Student: The target is a HEAT repeat domain-containing protein from Pseudomonas.

Target sequence: MIISAEEFINLINSNIETDNRRAITEEADESVWESVIAKYPDYETFILQNETIPPNTINLLSKSKNWKTRHGIAKKRRSDTEILALLSNDEHPIVRQAIASNQKTPHAILKNLCSDTDDRVSRVANYNIRLRPQQ

Starting nanobody, numbered sequentially: QVQLQESGGGLVQAGGSLRLSCAASGSLLNSAGVGWYRQAPGKQRELLASIEFFLRRTYADSVKDRFTISRDNAKNTVYLQINSLKPEDTAVYYCNSIVDTPDGDPIEYWGQGTQVTVSS

Computed backbone of the complex, before any changes:
């Protein structure tokens, strides 16, 4: 288990591959992730690489001021429908494009993205809506 | 914006080693990945090693046993240790960084390259 924010930072900065794998695969308490966000904001996006982050941490990161963090959340299949809806209206096209590509995005949200003002977002949404079973 | 500068190249005898450095003018923590490439005259540029998100390392099969990628985040520098050099390793070596943008168009940054020449 990762037991502190400082341990997470050390695992990320290590040149030892098994340390980097620990940063990706090991669990940590929610307070550890909150501490990384508060004390080490430059490492916020590395939290996204951890495969075990709990739902409350995903929800917190979906509201980050950092578009790279919101982009990473938009790609996660573990993001619930409310988060996907929020990020489908994000100010940055890269985030909305990630929602258009996400397999868990509800059909209604994906359909709205087909008319997105950004050409790449709308093109991706139109491509992916054709791949889905009609409901 | 990132500016990349390679160094550490030079003339070396076969069997020798060099450590190449890629120093960045901005934070590499924002990079989607950093890679090392080489290009010999008349050949296509080939990927040798990469670090994606500073966590996952990948190596070309041809160099897997001889080359090692590493980094120093405090110095915004990525290294390529190149060992057991052969004449066929003679090339210009480049580093590359890919940075995502909010518009969805990633920007590739390339260094100017450093020459490695391996004599037989």
């Amino acid at each position: 288990m990762i037991i502190s924010a400082e341990e997470f930072i050390n695992l990320i900065n290590s040149n030892i591959e098994t340390d980097n794998r620990r940063a990706i695969t090991e669990e940590a308490d929610e307070s550890v992730w909150e501490s990384v966000i508060a004390k080490y904001p430059d490492y916020e996006t590395f939290i996204l690489q951890n495969e075990t982050i709990p739902p409350n941490t995903i929800n917190l990161l979906s509201k980050s001021k950092n578009w790279k963090t919101r982009h990473g959340i938009a790609k996660k299949r573990r993001s619930d429908t409310e988060i996907l809806a929020l990020l489908s209206n994000d100010e940055h096209p890269i985030v909305r494009q990630a929602i258009a590509s996400n397999q868990k995005t509800p059909h209604a949200i994906l359909k709205n993205l087909c008319s997105d003002t950004d050409d790449r977002v709308s093109r991706v949404a139109n491509y992916n809506i054709r791949l889905r079973p009609q409901q | 914006q990132v500016q990349l500068q390679e160094s550490g190249g030079g003339l070396v005898q076969a069997g020798g080693s060099l450590r190449l450095s890629c120093a960045a003018s901005g934070s590499l923590l924002n990079s989607a990945g950093v890679g090392w490439y080489r290009q010999a005259p008349g050949k296509q540029r080939e990927l040798l090693a990469s670090i994606e998100f500073f966590l996952r390392r990948t190596y070309a099969d041809s160099v897997k046993d001889r080359f090692t990628i590493s980094r120093d985040n405090a110095k915004n520098t990525v290294y390529l240790q190149i060992n057991s050099l052969k004449p066929e390793d003679t090339a210009v070596y480049y580093c590359n960084s890919i940075v995502d943008t909010p518009d969805g168009d990633p920007i590739e940054y390339w260094g100017q390259g450093t020459q490695v020449t391996v004599s037989s």

Tutor: All structures and outcomes here are computed rather than measured, so every verdict on binding is a prediction.

Student: What happens with arginine in place of the binder's Pro102 and tyrosine in place of Asp103?

Tutor: In CDR3, Pro102 rests against the target's Trp67 and His92 and makes a backbone hydrogen bond with Ile94; Asp103's backbone bonds to the target's Arg120. The pair is expected to hurt. Tyrosine adds contact with the target's Pro93, but the Ile94 bond disappears, perhaps because proline's rigid ring held the loop in position.

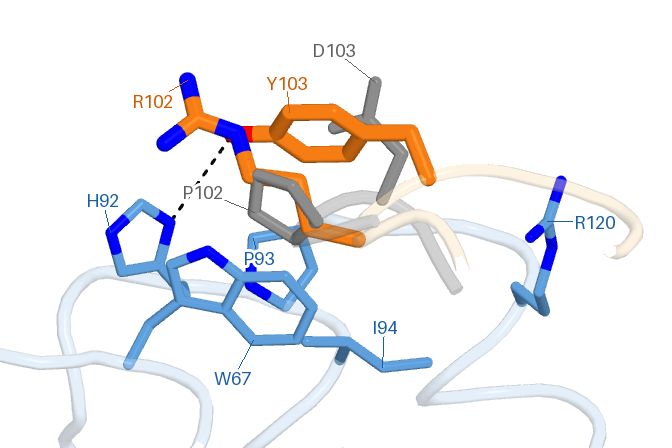
Arginine replaces Pro102 and tyrosine Asp103 near the target's Trp67, His92, Pro93 and Arg120, with old side chains gray, new ones orange and target residues blue. Throughout, dashed lines are the polar contacts of just the one model drawn; the description keeps to bonds found in a majority of the models.

Student: And glutamine in place of both Leu55 and Gly104, with lysine in place of Arg57?

Tutor: In CDR2, Leu55 nestles among the target's Ile12, Asn20, Ile24 and Gln49, while Arg57 hydrogen-bonds to Asn15 and Asn20. Gly104's backbone bonds to the target's Arg120. The calculation strongly disfavors this step. No reliable placement emerges, so blame is hard to assign, though lysine lacks arginine's broad hydrogen-bonding tip.

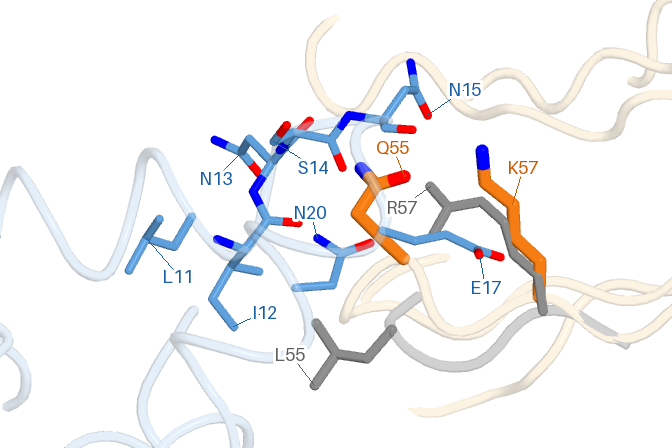
Glutamine replaces Leu55 and lysine Arg57, overlaid on the earlier pose near the target's Ile12, Asn15, Glu17 and Asn20.

Student: What about isoleucine in place of Leu29 and valine in place of Pro102?

Tutor: Leu29, in CDR1, lies against the target's Tyr43 and Phe46; Pro102 meets its Trp67, His92 and Ile94. This variant is inferior by the score. Isoleucine keeps leucine's partners, whereas valine retains only Trp67, making proline's loss the likelier cause.

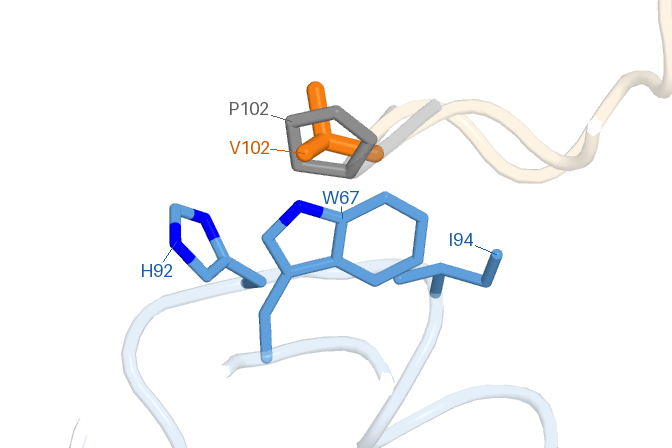
Valine replaces Pro102 near the target's Trp67, His92 and Ile94.

Student: Suppose we put tyrosine in place of Leu29, leucine in place of Phe54 and phenylalanine in place of Leu55?

Tutor: Leu29 and Phe54 share the target's Phe46, and Leu55 covers the patch around its Ile12 and Ile24. Predicted binding is about unchanged, so the starting design remains the current lead. Tyrosine disengages and Leu54 makes only glancing contact, but Phe55 extends to the target's Phe46, possibly compensating.

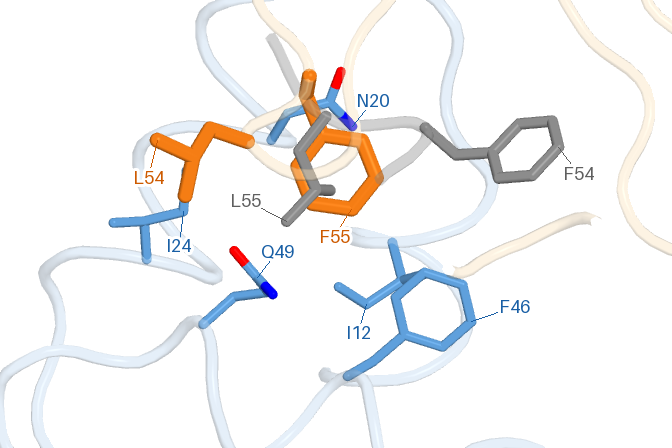
Phenylalanine replaces Leu55 and leucine Phe54 beside the target's Ile12, Ile24, Phe46 and Gln49.

Student: How about threonine in place of Val99 and aspartate in place of Glu108?

Tutor: In CDR3, Val99 just brushes the target's Lys68, and Glu108 has no lasting partner. The step is predicted to weaken binding. Neither replacement engages, and the binder's Phe54 and Pro102 lose their aromatic contacts. Loop shape may have changed indirectly.

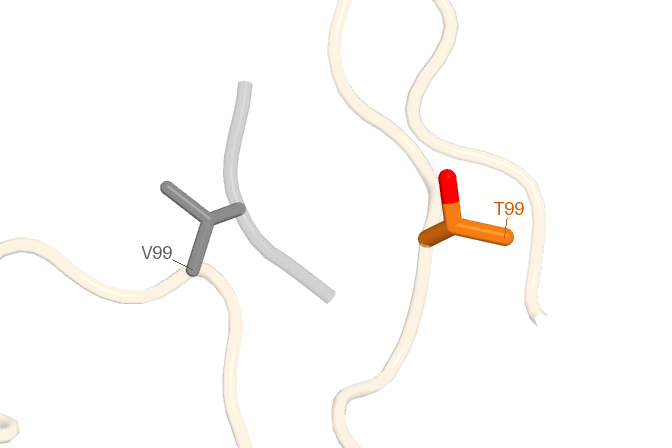
Threonine replaces Val99, with the old binder overlaid on the new pose and no target residue near enough to draw.

Student: And methionine in place of Leu55, with tryptophan in place of Gly104?

Tutor: Leu55 covers the target's Ile12 patch, and Gly104 meets its Arg120 through the backbone. The score is essentially level, and neither substitution is kept. Tryptophan spreads over the target's Pro93, Ile94, Gln97, Arg120 and Val121, but methionine withdraws. The binder also loses Pro102's backbone bond and Asp105's salt bridge to the target's Arg120, so gains and losses plausibly cancel.

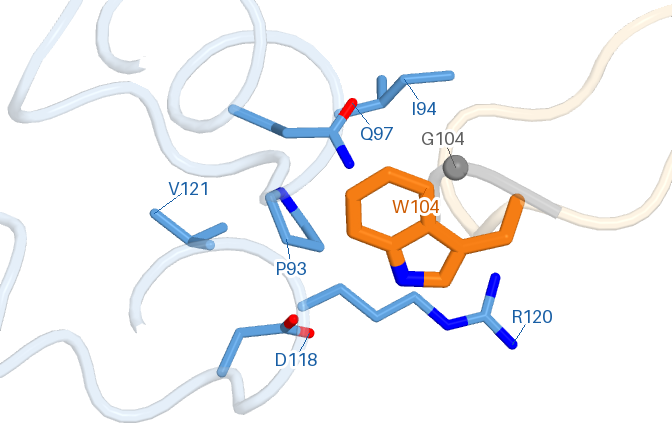
Tryptophan replaces Gly104 beside the target's Pro93, Ile94, Gln97, Arg120 and Val121.

Student: What of aspartate in place of Glu52, isoleucine in place of Phe53 and glutamate in place of Asp100?

Tutor: Glu52 has no regular partner, Phe53 grazes the target's Phe46 and Gln49, and Asp100 leans on its Trp67 and Ile94. The calculation favors this combination, which becomes the current lead. Asp52 stays free, Ile53 still only grazes, and Glu100 lightly meets the target's Trp67, Lys68 and Ile94. A longer acid might suit that lysine, but the contacts don't explain the gain or single out a substitution.

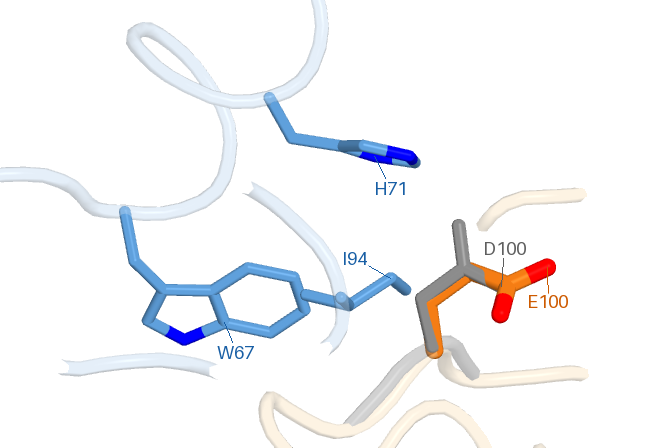
Glutamate replaces Asp100 near the target's Trp67, His71 and Ile94.

Student: From there, what about glycine in place of Phe54 and aspartate in place of Pro102?

Tutor: Phe54 now contacts the target's Gln49 and bonds through its backbone to Arg21; Pro102 holds its usual site. Together they are expected to hurt. Both replacements make only faint contact, and the bond to the target's Ile94 goes. A small charged group probably suits the target's Trp67 less than proline's nonpolar ring does.

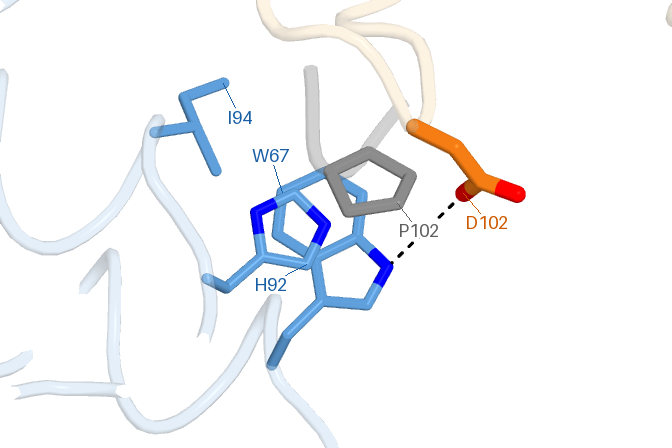
Aspartate replaces Pro102 near the target's Trp67, His92 and Ile94.

Student: And isoleucine in place of both Asn30 and Arg57, with leucine in place of Ile53?

Tutor: Asn30 skims the target's Lys68, and Ile53 its Phe46 and Gln49. Arg57 lies against the target's Glu17 and hydrogen-bonds to Asn20. This step is far inferior by the score, with no dependable bound arrangement. Isoleucine offers neither arginine's charge nor its hydrogen bonding, a plausible but unisolated cause.

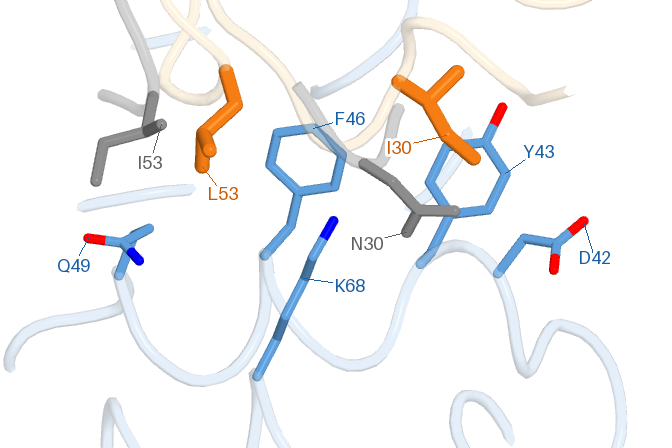
Isoleucine replaces Asn30 and leucine Ile53, overlaid on the earlier pose near the target's Tyr43, Phe46, Gln49 and Lys68.

Student: What about glycine in place of Phe54 with glutamate in place of Pro106?

Tutor: Phe54 meets the target's Gln49 and Arg21, while Pro106 has no consistent contact. The pair is predicted to strengthen binding and joins the current lead. Glycine hardly reaches the target and Glu106 stays free, but the binder's Ile53 settles onto the target's Phe46, perhaps given room by the missing ring. Either substitution could be responsible, though this suggests that aspartate at 102 caused the earlier setback with glycine.

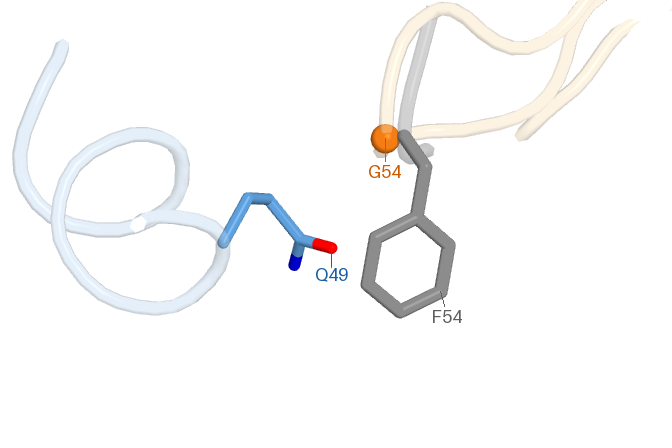
Glycine replaces Phe54 near the target's Gln49.

Student: How about tyrosine in place of Arg56 and asparagine in place of Asp105?

Tutor: Arg56 sits near the target's similarly charged Arg21, and Asp105 forms a salt bridge with its Arg120. The calculation disfavors the change. Tyrosine removes the repulsion but makes little contact, and asparagine offers Arg120 only a hydrogen bond. Losing the charge pair probably outweighs the relief.

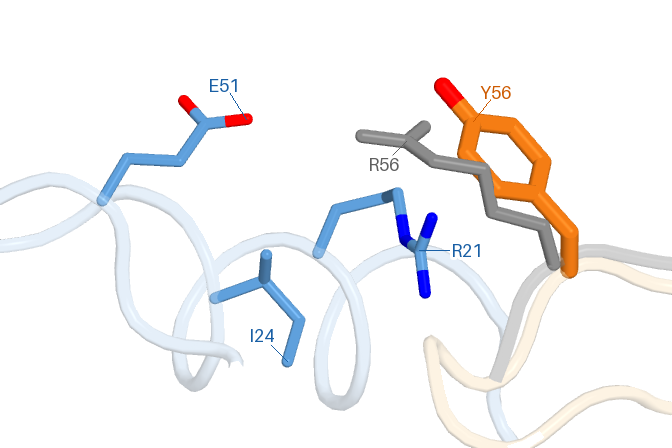
Tyrosine replaces Arg56 near the target's Arg21, Ile24 and Glu51.

Student: And phenylalanine in place of Gly54, with threonine in place of Arg57?

Tutor: Gly54 grazes the target's Ile24 and Gln49; Arg57 engages its Glu17 and Asn20. This is expected to hurt badly, and the complex cannot be modeled with confidence. Earlier leads tolerated Phe54, so suspicion falls on threonine, probably too short to do arginine's job.

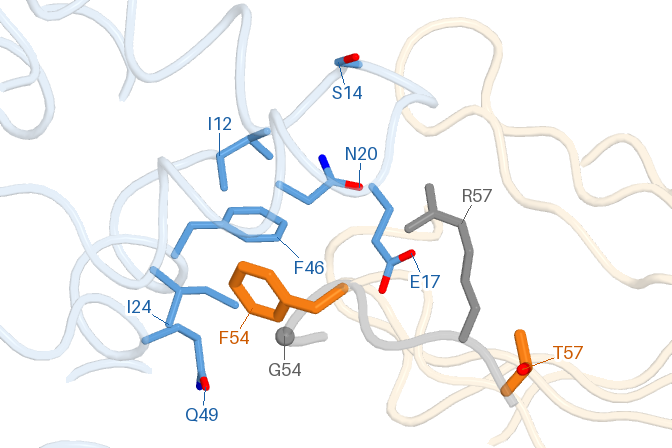
Phenylalanine replaces Gly54 and threonine Arg57 near the target's Glu17, Asn20, Ile24 and Gln49.

Student: What does lysine in place of Ile53 do, alongside glutamate in place of Pro102?

Tutor: Ile53 presses against the target's Phe46 and Gln49, and Pro102 against its Trp67 and His92. Predicted binding weakens sharply. Lysine ends up near the target's positive Lys75, glutamate makes scant contact, and the binder's Asn30 loses its hold. Both substitutions put charge where nonpolar packing seems preferred.

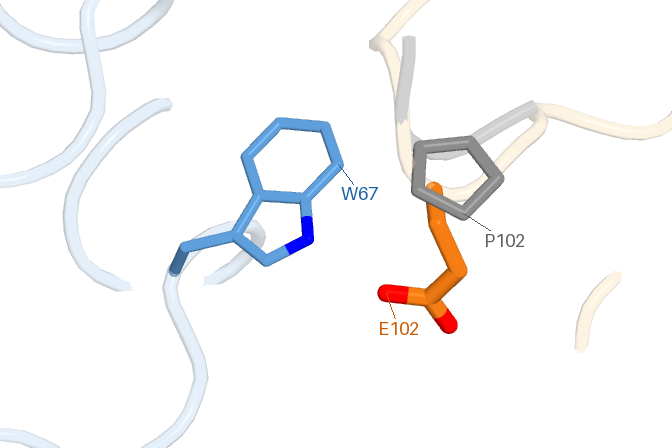
Glutamate replaces Pro102 near the target's Trp67, with the old binder overlaid on the new pose.

Student: Then aspartate in place of Asn30, alanine in place of Gly54 and glutamate in place of Pro102?

Tutor: Asn30 now hydrogen-bonds with the target's Asp42 and Thr45 and touches Phe46. Gly54 contributes little contact, and Pro102 bonds to the target's Ile94. The result is inferior by the score. Asp30 and Ala54 make backbone bonds to the target's Lys68 and Arg21, respectively. Glutamate packs at proline's site but lacks the Ile94 bond. Aspartate also cannot donate asparagine's side-chain hydrogen bond, which may add to the cost.

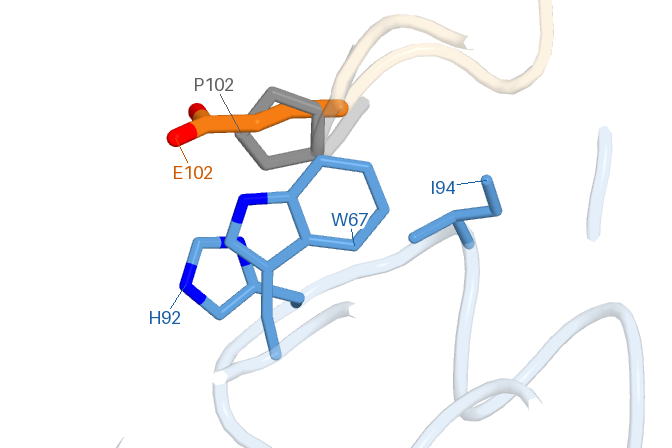
Glutamate replaces Pro102 near the target's Trp67, His92 and Ile94.

Student: What about leucine in place of Ile53 and serine in place of Arg57?

Tutor: Ile53 contacts the target's Phe46 and Gln49, and Arg57 its Glu17 and Asn20. The step is heavily disfavored by the calculation. Leucine keeps Phe46, but serine finds no partner, and the binder's Asn30 and Leu55 lose contacts too. Arginine may steady this whole face.

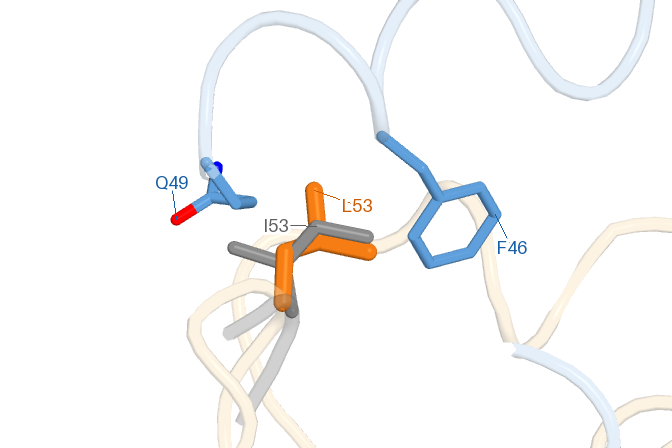
Leucine replaces Ile53 beside the target's Phe46 and Gln49.

Student: And isoleucine in place of Leu55, with methionine in place of Asp105?

Tutor: Leu55 rests on the target's Ile12 and Asn20, while Asp105 pairs with its Arg120. These substitutions are predicted to weaken binding. Isoleucine trades the target's Ile12 for Ile24, and methionine only brushes Arg120. Since position 55 has tolerated other hydrophobic residues, the lost salt bridge seems the likelier cause.

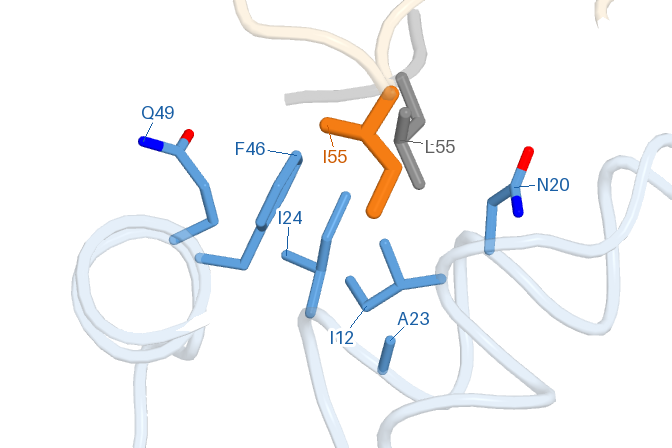
Isoleucine replaces Leu55 near the target's Ile12, Asn20 and Ile24.

Student: How about aspartate in place of Ser31, isoleucine in place of Asp103 and arginine in place of Gly104?

Tutor: Ser31 hydrogen-bonds to the target's Lys68, Asp103 skirts its Pro93 and Arg120, and Gly104's backbone bonds to that arginine. The trio is expected to hurt. Asp31 gains a salt bridge with Lys68 and Ile103 takes over the backbone bond, but the binder's Ile53 leaves the target's Phe46. Added positive charge near the target's Arg120 may also count against it.

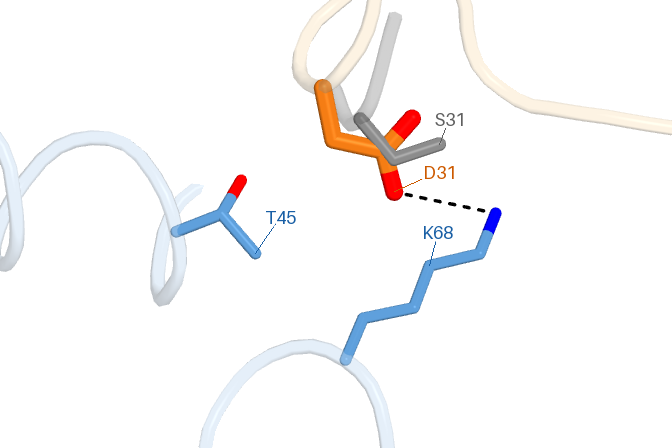
Aspartate replaces Ser31 beside the target's Thr45 and Lys68.

Student: And arginine in place of Asn30, lysine in place of Ile53 and glycine in place of Asp103?

Tutor: Asn30 bonds with the target's Asp42 and Thr45, Ile53 sits on its Phe46, and Asp103 lightly meets its Ile94 and neighbors. By the score, this is much inferior. All the replacements make only marginal contact, and the binder's Ser31 releases the target's Lys68. Long, positive side chains probably fit poorly around the target's Phe46.

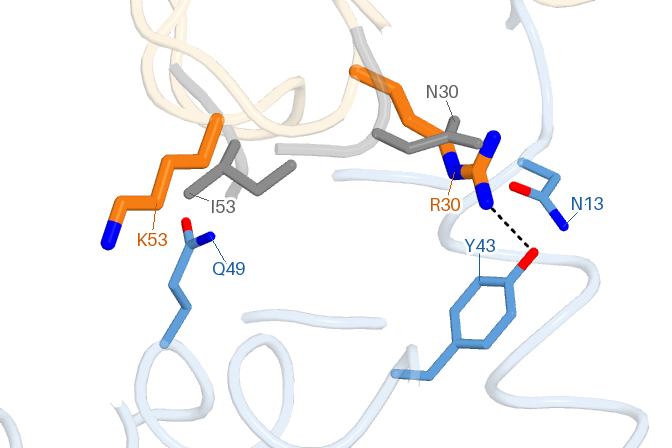
Arginine replaces Asn30 and lysine Ile53 near the target's Asn13, Tyr43 and Gln49, with the old binder overlaid on the new pose.

Student: Which design comes out best overall?

Tutor: The current lead, carrying Asp52, Ile53, Gly54, Glu100 and Glu106. It is far superior to the start by the score, and its interface is confidently predicted.

Final sequence: QVQLQESGGGLVQAGGSLRLSCAASGSLLNSAGVGWYRQAPGKQRELLASIDIGLRRTYADSVKDRFTISRDNAKNTVYLQINSLKPEDTAVYYCNSIVETPDGDEIEYWGQGTQVTVSS

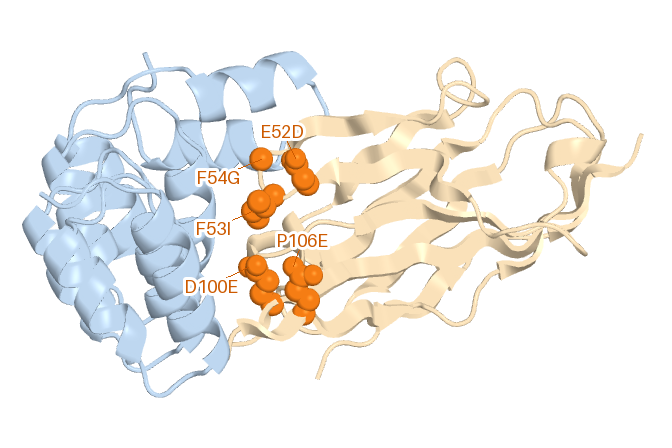
The final complex shows the target in pale blue and the binder in pale orange, with side chains that differ from the start as orange spheres.

Student: What does this target want from a binder?

Tutor: Substitutions came in groups, so individual roles are inferred. The predictions favor arginine at binder position 57, against the target's Glu17 and Asn20; every variant replacing it fares far worse. They favor proline at 102, packing on the target's Trp67 and His92 and bonding to Ile94, and an acid at 105 facing its Arg120.

Around the target's Phe46, they favor isoleucine at binder position 53 beside glycine at 54, with hydrophobic leucine at 55 reaching the target's Ile12. The binder's small polar Asn30 and Ser31 supply hydrogen bonds, Glu100 meets the target's Ile94, and framework residues Ser70, Arg71 and Asn73 add contacts around the target's Asn15, Ile12 and Tyr43.

The predictions argue against lysine at binder position 53, charge at 30 or 102, and neutralizing 105. They also warn against judging a substitution by its new contacts alone, since extra packing or a salt bridge can accompany losses elsewhere.